Researcher: The target is cofilin from Ogataea parapolymorpha: MSRSGVAVSDEALKAFNDLKLGKKFKSIIYKLNDAKTEIVVDSTSTEDAYDAFVEDLPENDCRYAVYDFEYEVGQGDGKRNKIVFYQWSPDTASVRAKMVYASSKDALRRALNGIGTEIQGTDFSEVAYESVLEKISRTTGLH
The starting binder is a nanobody: DVQLQASGGGSVQAGGSLRLSCVASQNVDSFKSVGWYRQVPGSQRERVALIRDGTPKYAGSVEGRFTISRDNAKNSIYLQMNNLKPEDSAVYYCRALGLYVYWGQGTQVTVSS

A model of the two together, with the target as the first chain:
Amino acid sequence: MSRSGVAVSDEALKAFNDLKLGKKFKSIIYKLNDAKTEIVVDSTSTEDAYDAFVEDLPENDCRYAVYDFEYEVGQGDGKRNKIVFYQWSPDTASVRAKMVYASSKDALRRALNGIGTEIQGTDFSEVAYESVLEKISRTTGLH
Amino acid sequence: DVQLQASGGGSVQAGGSLRLSCVASQNVDSFKSVGWYRQVPGSQRERVALIRDGTPKYAGSVEGRFTISRDNAKNSIYLQMNNLKPEDSAVYYCRALGLYVYWGQGTQVTVSS
Repeated sequence: MSRSGVAVSDEALKAFNDLKLGKKFKSIIYKLNDAKTEIVVDSTSTEDAYDAFVEDLPENDCRYAVYDFEYEVGQGDGKRNKIVFYQWSPDTASVRAKMVYASSKDALRRALNGIGTEIQGTDFSEVAYESVLEKISRTTGLH
Repeated sequence: DVQLQASGGGSVQAGGSLRLSCVASQNVDSFKSVGWYRQVPGSQRERVALIRDGTPKYAGSVEGRFTISRDNAKNSIYLQMNNLKPEDSAVYYCRALGLYVYWGQGTQVTVSS
């Protein structure tokens, strides 16, 4: 049981394992249910289409998300993947939503093993491909 | 399972018009968003227009020329494309966001100068 009292649904955990272990999904968007008692799946995608994933985040509401982020290491050295966790809290979301999602984040984060990078986004520029790539580069020493 | 079928593409001279249609296998109000993307060879798919929470949004390059709409009785999403330019030539895809992301098959739009 989380400190906020929020549970993580079985479907939320299965979807993450399908992304992490099964490579079935490239992205998952999570939300709190209407009662704010449980973190559930909002949507999933199999497509490696980062800009479309970002555009699926609601402009005026909070979400959590994960993306199996692929990036290149050097010329011709192949590609690497890192699971990125997002706390989406846009400035235009209600104060109550931002507070509930902030207090509920640890419940989800403790359930999801293997997160390589965590992003808090308040606008779309902070979650844009180049912004996330730069953060990954700083933590891994890529230039 | 959800299926989307796009149609209405074709060839037209610059300044012309086309209307794209996308028929869904379920009521289009059931989706969180519906919209159109386009792709030229060698590029990623880019958003052209979408409707989310009843509000249409457009790429800047098509605003004022393209209109997205939906008809829930016909399970359909439309893209009216006016004053077409050669730069609008692409394969156009309809897309729906639900519990999963669904893509239609592409329909080719070719605008000649």
Where do they meet?

Modeller: Every structure and change in binding here is a prediction, not a measurement. Numbering is sequential along each chain, not an antibody scheme. The nanobody faces an acidic patch on cofilin, with a strand carrying Asp42 to Ser45, a helical stretch carrying Glu55 and Asp56, and a loop carrying Pro58 and Glu59. CDR3 lies along the strand, and CDR2 faces the loop. Each trial is compared with the template, the best design so far.

Researcher: What does proline in place of Leu97, in CDR3, do?

Modeller: Predicted affinity is far lower. Leu97 rests against cofilin's Asp56, whereas the variant has no reliable placement. Proline restricts the backbone and removes its amide hydrogen, which may distort CDR3.

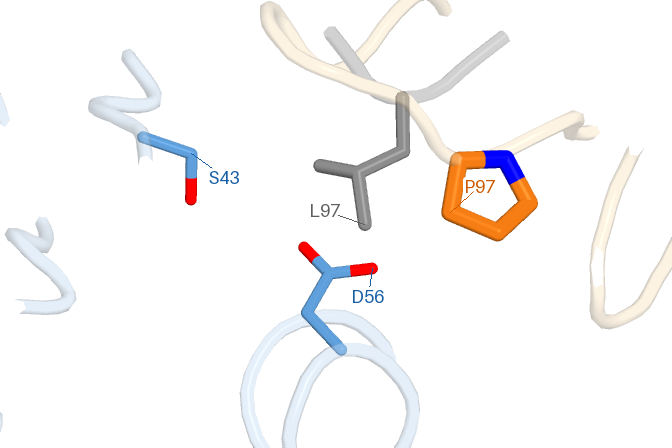
Proline in place of Leu97 near cofilin's Ser43 and Asp56, with the old side chain gray, the new one orange and target residues blue. The close-ups each come from a single predicted structure, whose polar contacts are dashed; the text goes by what most predictions agree on, which may be fewer bonds.

Researcher: And proline in place of Arg95 with arginine in place of Tyr100, both in CDR3?

Modeller: The pair ranks far worse. In the template, Arg95 forms a salt bridge with cofilin's Asp56, and Tyr100 lies against its Phe25. The variant's position is uncertain, and either the missing charge pair or the missing aromatic contact could matter.

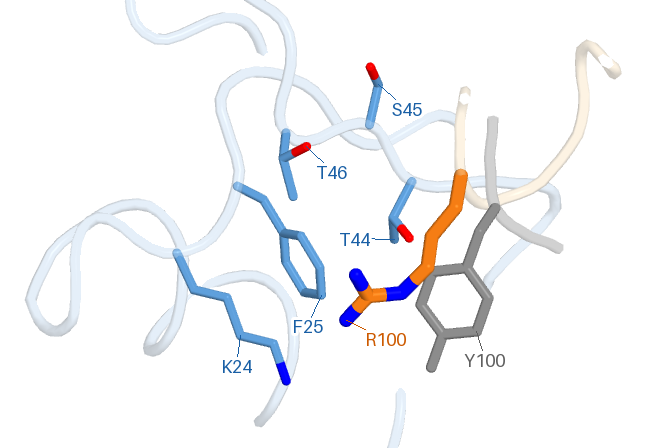
Arginine in place of Tyr100, overlaid on the earlier design's pose, near cofilin's Lys24, Phe25 and Thr44.

Researcher: What about arginine in place of Lys57, in CDR2, with alanine in place of Gly98, in CDR3?

Modeller: Together they are predicted to boost binding, and both enter the template. Position 57 trades a salt bridge with cofilin's Glu59 for contact with its Phe124, a ring that suits arginine's flat end. Ala98, like the glycine, only grazes cofilin's Asp42 and Ser43, but neighbouring Leu97 now meets that serine. Neither substitution can take the credit alone.

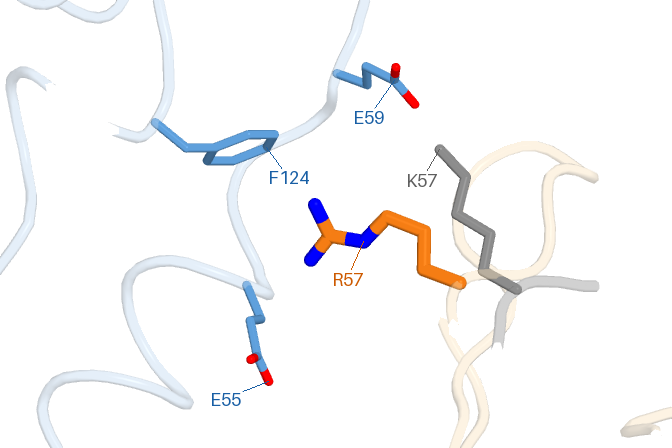
Arginine in place of Lys57, with cofilin's Glu55, Glu59 and Phe124.

Researcher: How does isoleucine in place of Val28, in CDR1, fare?

Modeller: Predicted affinity is essentially unchanged, so valine stays. Neither side chain keeps in contact with cofilin, so the extra carbon presumably has nothing to add.

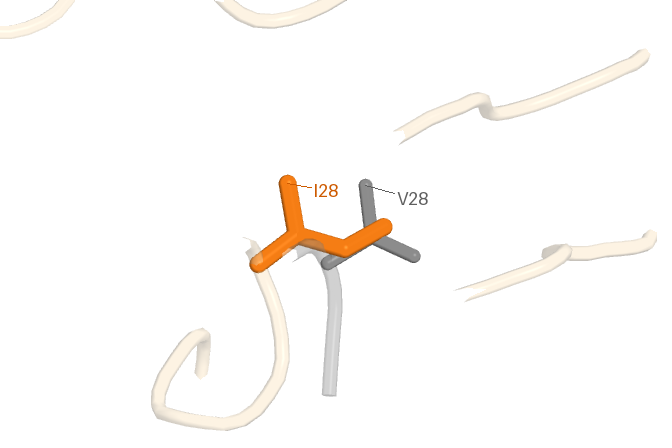
Isoleucine in place of Val28, with no target residue close enough to draw.

Researcher: Suppose CDR3 has histidine in place of Arg95 and isoleucine in place of Leu99?

Modeller: That is predicted to destabilize the complex greatly. Arg95 now pairs with both Glu47 and Asp56 of cofilin, while Leu99 hydrogen-bonds through its backbone to cofilin's Thr44. No dependable pose emerges for the variant. Histidine is shorter than arginine and mostly neutral, and isoleucine branches beside the backbone, so either may contribute.

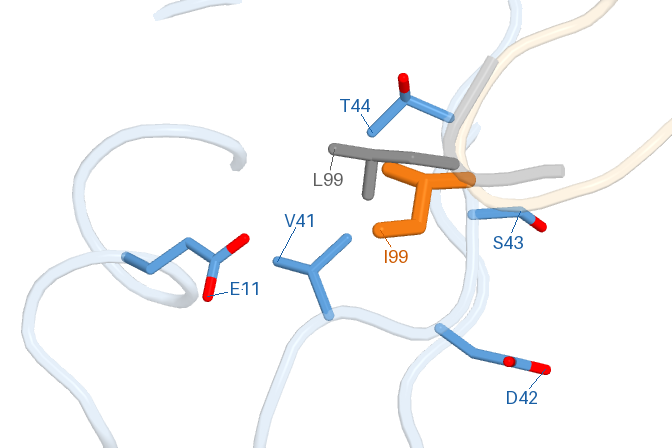
Isoleucine in place of Leu99, overlaid on the earlier design's pose, beside cofilin's strand from Val41 to Thr44.

Researcher: What happens with glutamine in place of Leu99?

Modeller: It comes out far behind in the prediction. The backbone hydrogen bonds to cofilin's Thr44 survive, so they don't explain the drop. My inference is that leucine's nonpolar side chain suits this spot better than a polar amide.

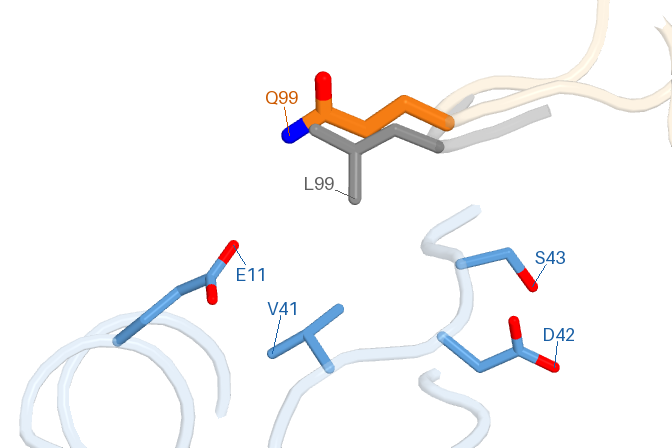
Glutamine in place of Leu99, near cofilin's Glu11, Val41, Asp42 and Ser43.

Researcher: And threonine in place of Ser30, in CDR1?

Modeller: The two rank about level, and the template keeps serine. Neither of these small hydroxyl side chains has a lasting contact with cofilin.

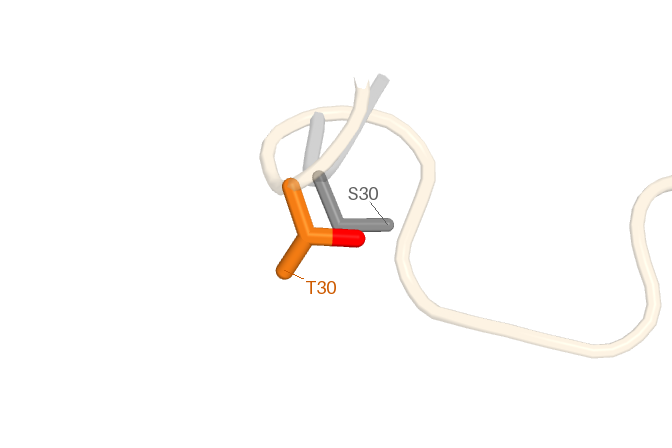
Threonine in place of Ser30, with no target residue within drawing range.

Researcher: What does histidine in place of Leu97 do?

Modeller: It is predicted to diminish binding sharply. Leucine fits against cofilin's Ser43 and Asp56, but with histidine the nanobody cannot be placed reliably. Taken with the proline result, this suggests that the space favors a flexible aliphatic side chain over a ring.

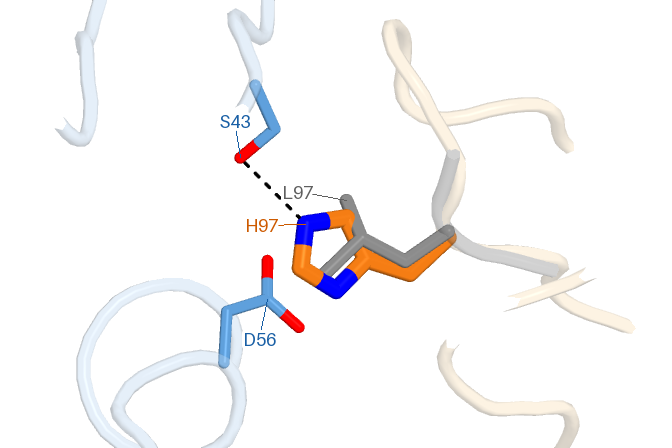
Histidine in place of Leu97, with cofilin's Ser43 and Asp56.

Researcher: How about lysine in place of Arg57 with leucine in place of Val101, in CDR3?

Modeller: This variant ranks far worse. The template sets Arg57 against cofilin's Phe124 and Val101 against its Ser45 and Glu47, while the variant's arrangement is unresolved. Leucine might crowd the valine's space, but the return to lysine prevents a clean attribution.

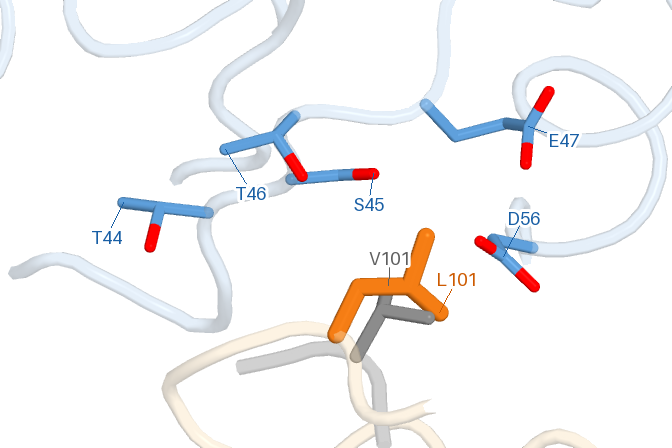
Leucine in place of Val101, near cofilin's Thr44, Ser45, Glu47 and Asp56.

Researcher: What about isoleucine in place of Asp53, in CDR2?

Modeller: Predicted affinity is much lower. Aspartate only brushes cofilin's Pro58, and isoleucine only brushes its Glu59. Next door, the nanobody's Arg52 leaves Pro58 and moves its hydrogen bond from the backbone of cofilin's Asp56 to that of Glu55. It also escapes the like charge of cofilin's Arg63, evidently without enough benefit. Aspartate may help hold CDR2 in shape.

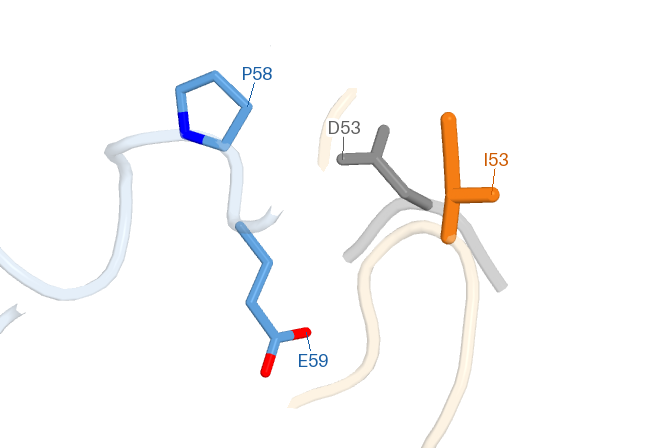
Isoleucine in place of Asp53, with cofilin's Pro58 and Glu59.

Researcher: And leucine in place of Arg57?

Modeller: Leucine comes out ahead in the prediction and joins the template. It lies against cofilin's Glu55, probably along the nonpolar stem, where arginine had met Phe124. The nanobody's Arg52 takes over Phe124 and hydrogen-bonds to the backbone of cofilin's own Leu57, giving up Asp56 and Pro58. The nanobody's Asp53 gains a hydrogen bond to the backbone of cofilin's Glu59, although its framework Tyr37 leaves cofilin's Ala52. The benefit may come from CDR2 reseating as a whole.

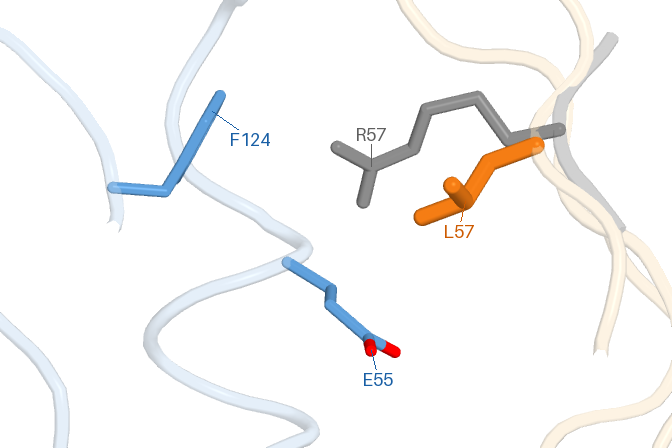
Leucine in place of Arg57, with cofilin's Glu55 and Phe124.

Researcher: What of tyrosine in place of Ser33, in CDR1, with valine in place of Leu99?

Modeller: The combination is predicted to destabilize the complex severely. Ser33 hardly reaches cofilin's Asp56, while Leu99 now touches its Val41 besides bonding to Thr44. The variant has no trustworthy pose. Tyrosine could be too bulky or valine too short, and this trial cannot separate them.

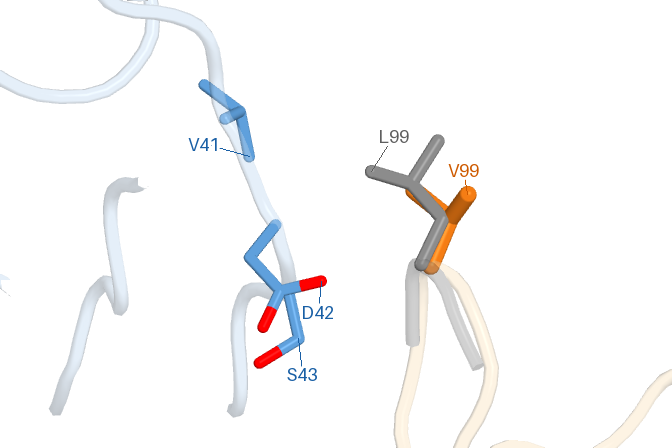
Valine in place of Leu99, near cofilin's Val41, Asp42 and Ser43.

Researcher: How does alanine in place of the nanobody's Leu57 fare?

Modeller: It ranks much worse. The contact with cofilin's Glu55 disappears, and the nanobody's Asp53 loses a hydrogen bond the template makes to the backbone of cofilin's Asn60. Being nonpolar seems insufficient here without the length to reach the target.

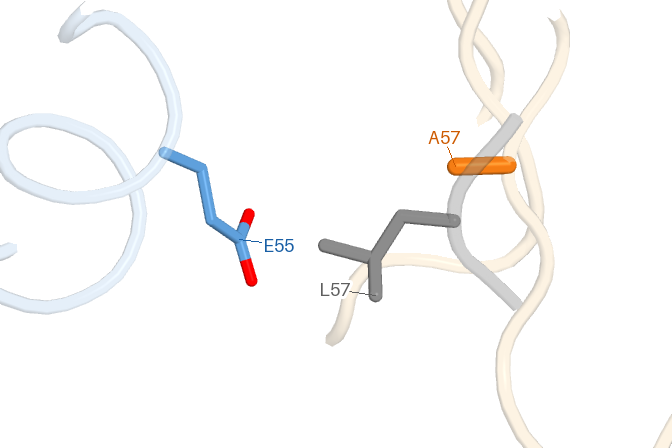
Alanine in place of the nanobody's Leu57, with cofilin's Glu55.

Researcher: And asparagine in place of Thr55, in CDR2?

Modeller: Predicted affinity is lower. Both residues merely skim cofilin's Glu59, but the nanobody's Arg52 and Asp53 lose their hydrogen bonds to the backbone of cofilin's Leu57 and Asn60, respectively. Threonine may support the loop shape that positions them.

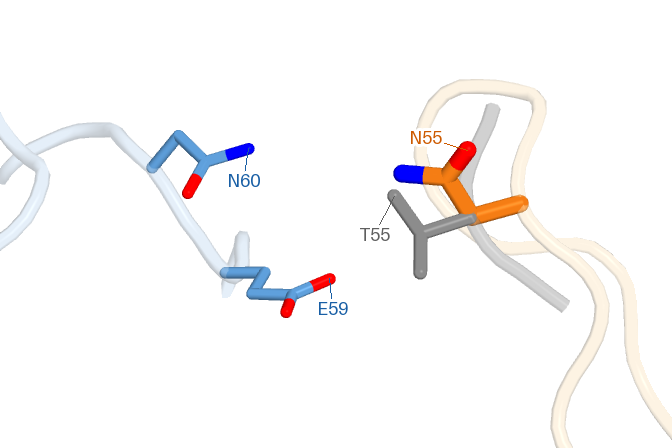
Asparagine in place of Thr55, with cofilin's Glu59 and Asn60.

Researcher: What does valine in place of Arg52, in CDR2, do?

Modeller: It falls far behind in the prediction. Arginine reaches both Phe124 and the Leu57 backbone of cofilin, and without it the docking is uncertain. Valine is short and its side chain cannot donate hydrogen bonds, so it probably fills neither role.

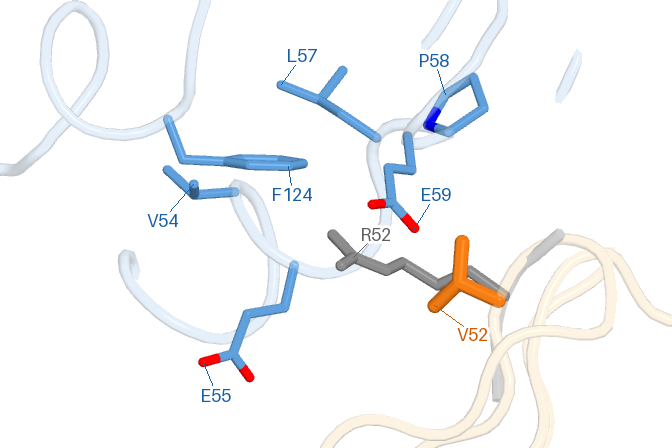
Valine in place of Arg52, overlaid on the earlier design's pose, near cofilin's Glu55, Leu57, Pro58 and Phe124.

Researcher: What about lysine in place of the nanobody's Leu57 with isoleucine in place of Leu99?

Modeller: These substitutions are predicted to diminish binding greatly. Lysine finds no stable partner instead of cofilin's Glu55, and isoleucine keeps the bonds to its Thr44 but loses Val41. The nanobody's Arg52 slips from cofilin's Phe124 to Pro58, and its Asp53 lets go of the target's loop backbone. A regained hydrogen bond from Lys32, in CDR1, to cofilin's Asp42 backbone does not compensate. Both regions change, so the blame cannot be divided.

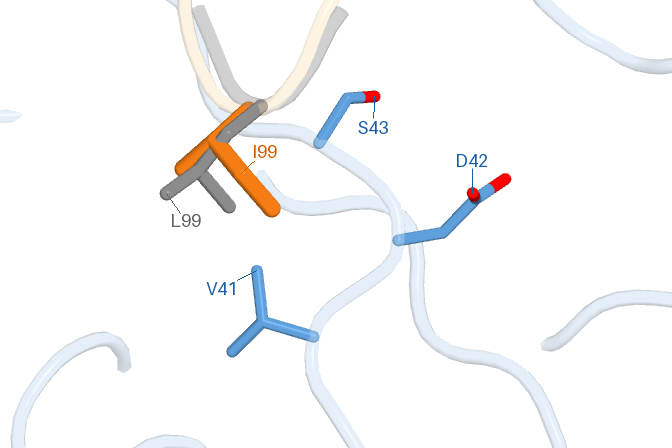
Isoleucine in place of Leu99, with cofilin's Val41, Asp42 and Ser43.

Researcher: Which design is best overall?

Modeller: The template with leucine in place of the original Lys57 and alanine in place of Gly98: DVQLQASGGGSVQAGGSLRLSCVASQNVDSFKSVGWYRQVPGSQRERVALIRDGTPLYAGSVEGRFTISRDNAKNSIYLQMNNLKPEDSAVYYCRALALYVYWGQGTQVTVSS
It ranks far better than the start, with moderate confidence in the predicted interface.

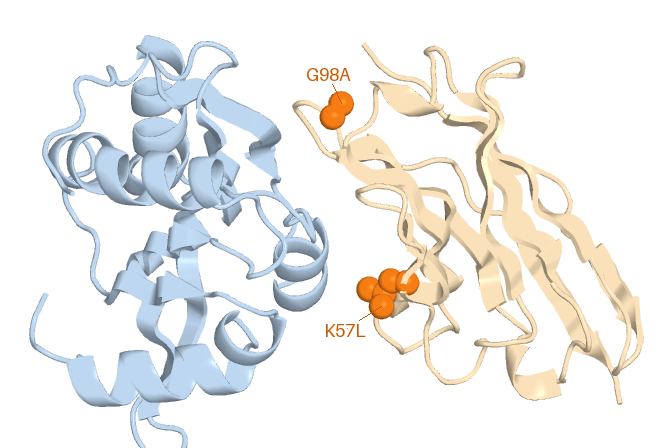
The final complex, with cofilin pale blue, the nanobody pale orange and side chains that differ from the start as orange spheres.

Researcher: So what does this target want from a binder?

Modeller: The predictions favor positive side chains facing its acids: the nanobody's Lys32 at Asp42, Arg47 at Glu55, and Arg95 at Glu47 and Asp56. They favor a CDR3 whose backbone pairs with cofilin's Thr44, with leucines at 97 and 99. Tyr100, Val101 and framework Trp103 line the interface too, though none is tested alone, and neither are those positive residues.

In CDR2, they favor long, hydrogen-bonding Arg52 and polar Asp53 against cofilin's loop backbone, threonine at 55, and leucine at 57 against cofilin's Glu55. The modelled results argue against proline or histidine at 97, glutamine at 99, isoleucine at 53, asparagine at 55, and shortening 52 or 57. Conservative substitutions at 28 and 30, away from the target, make little predicted difference.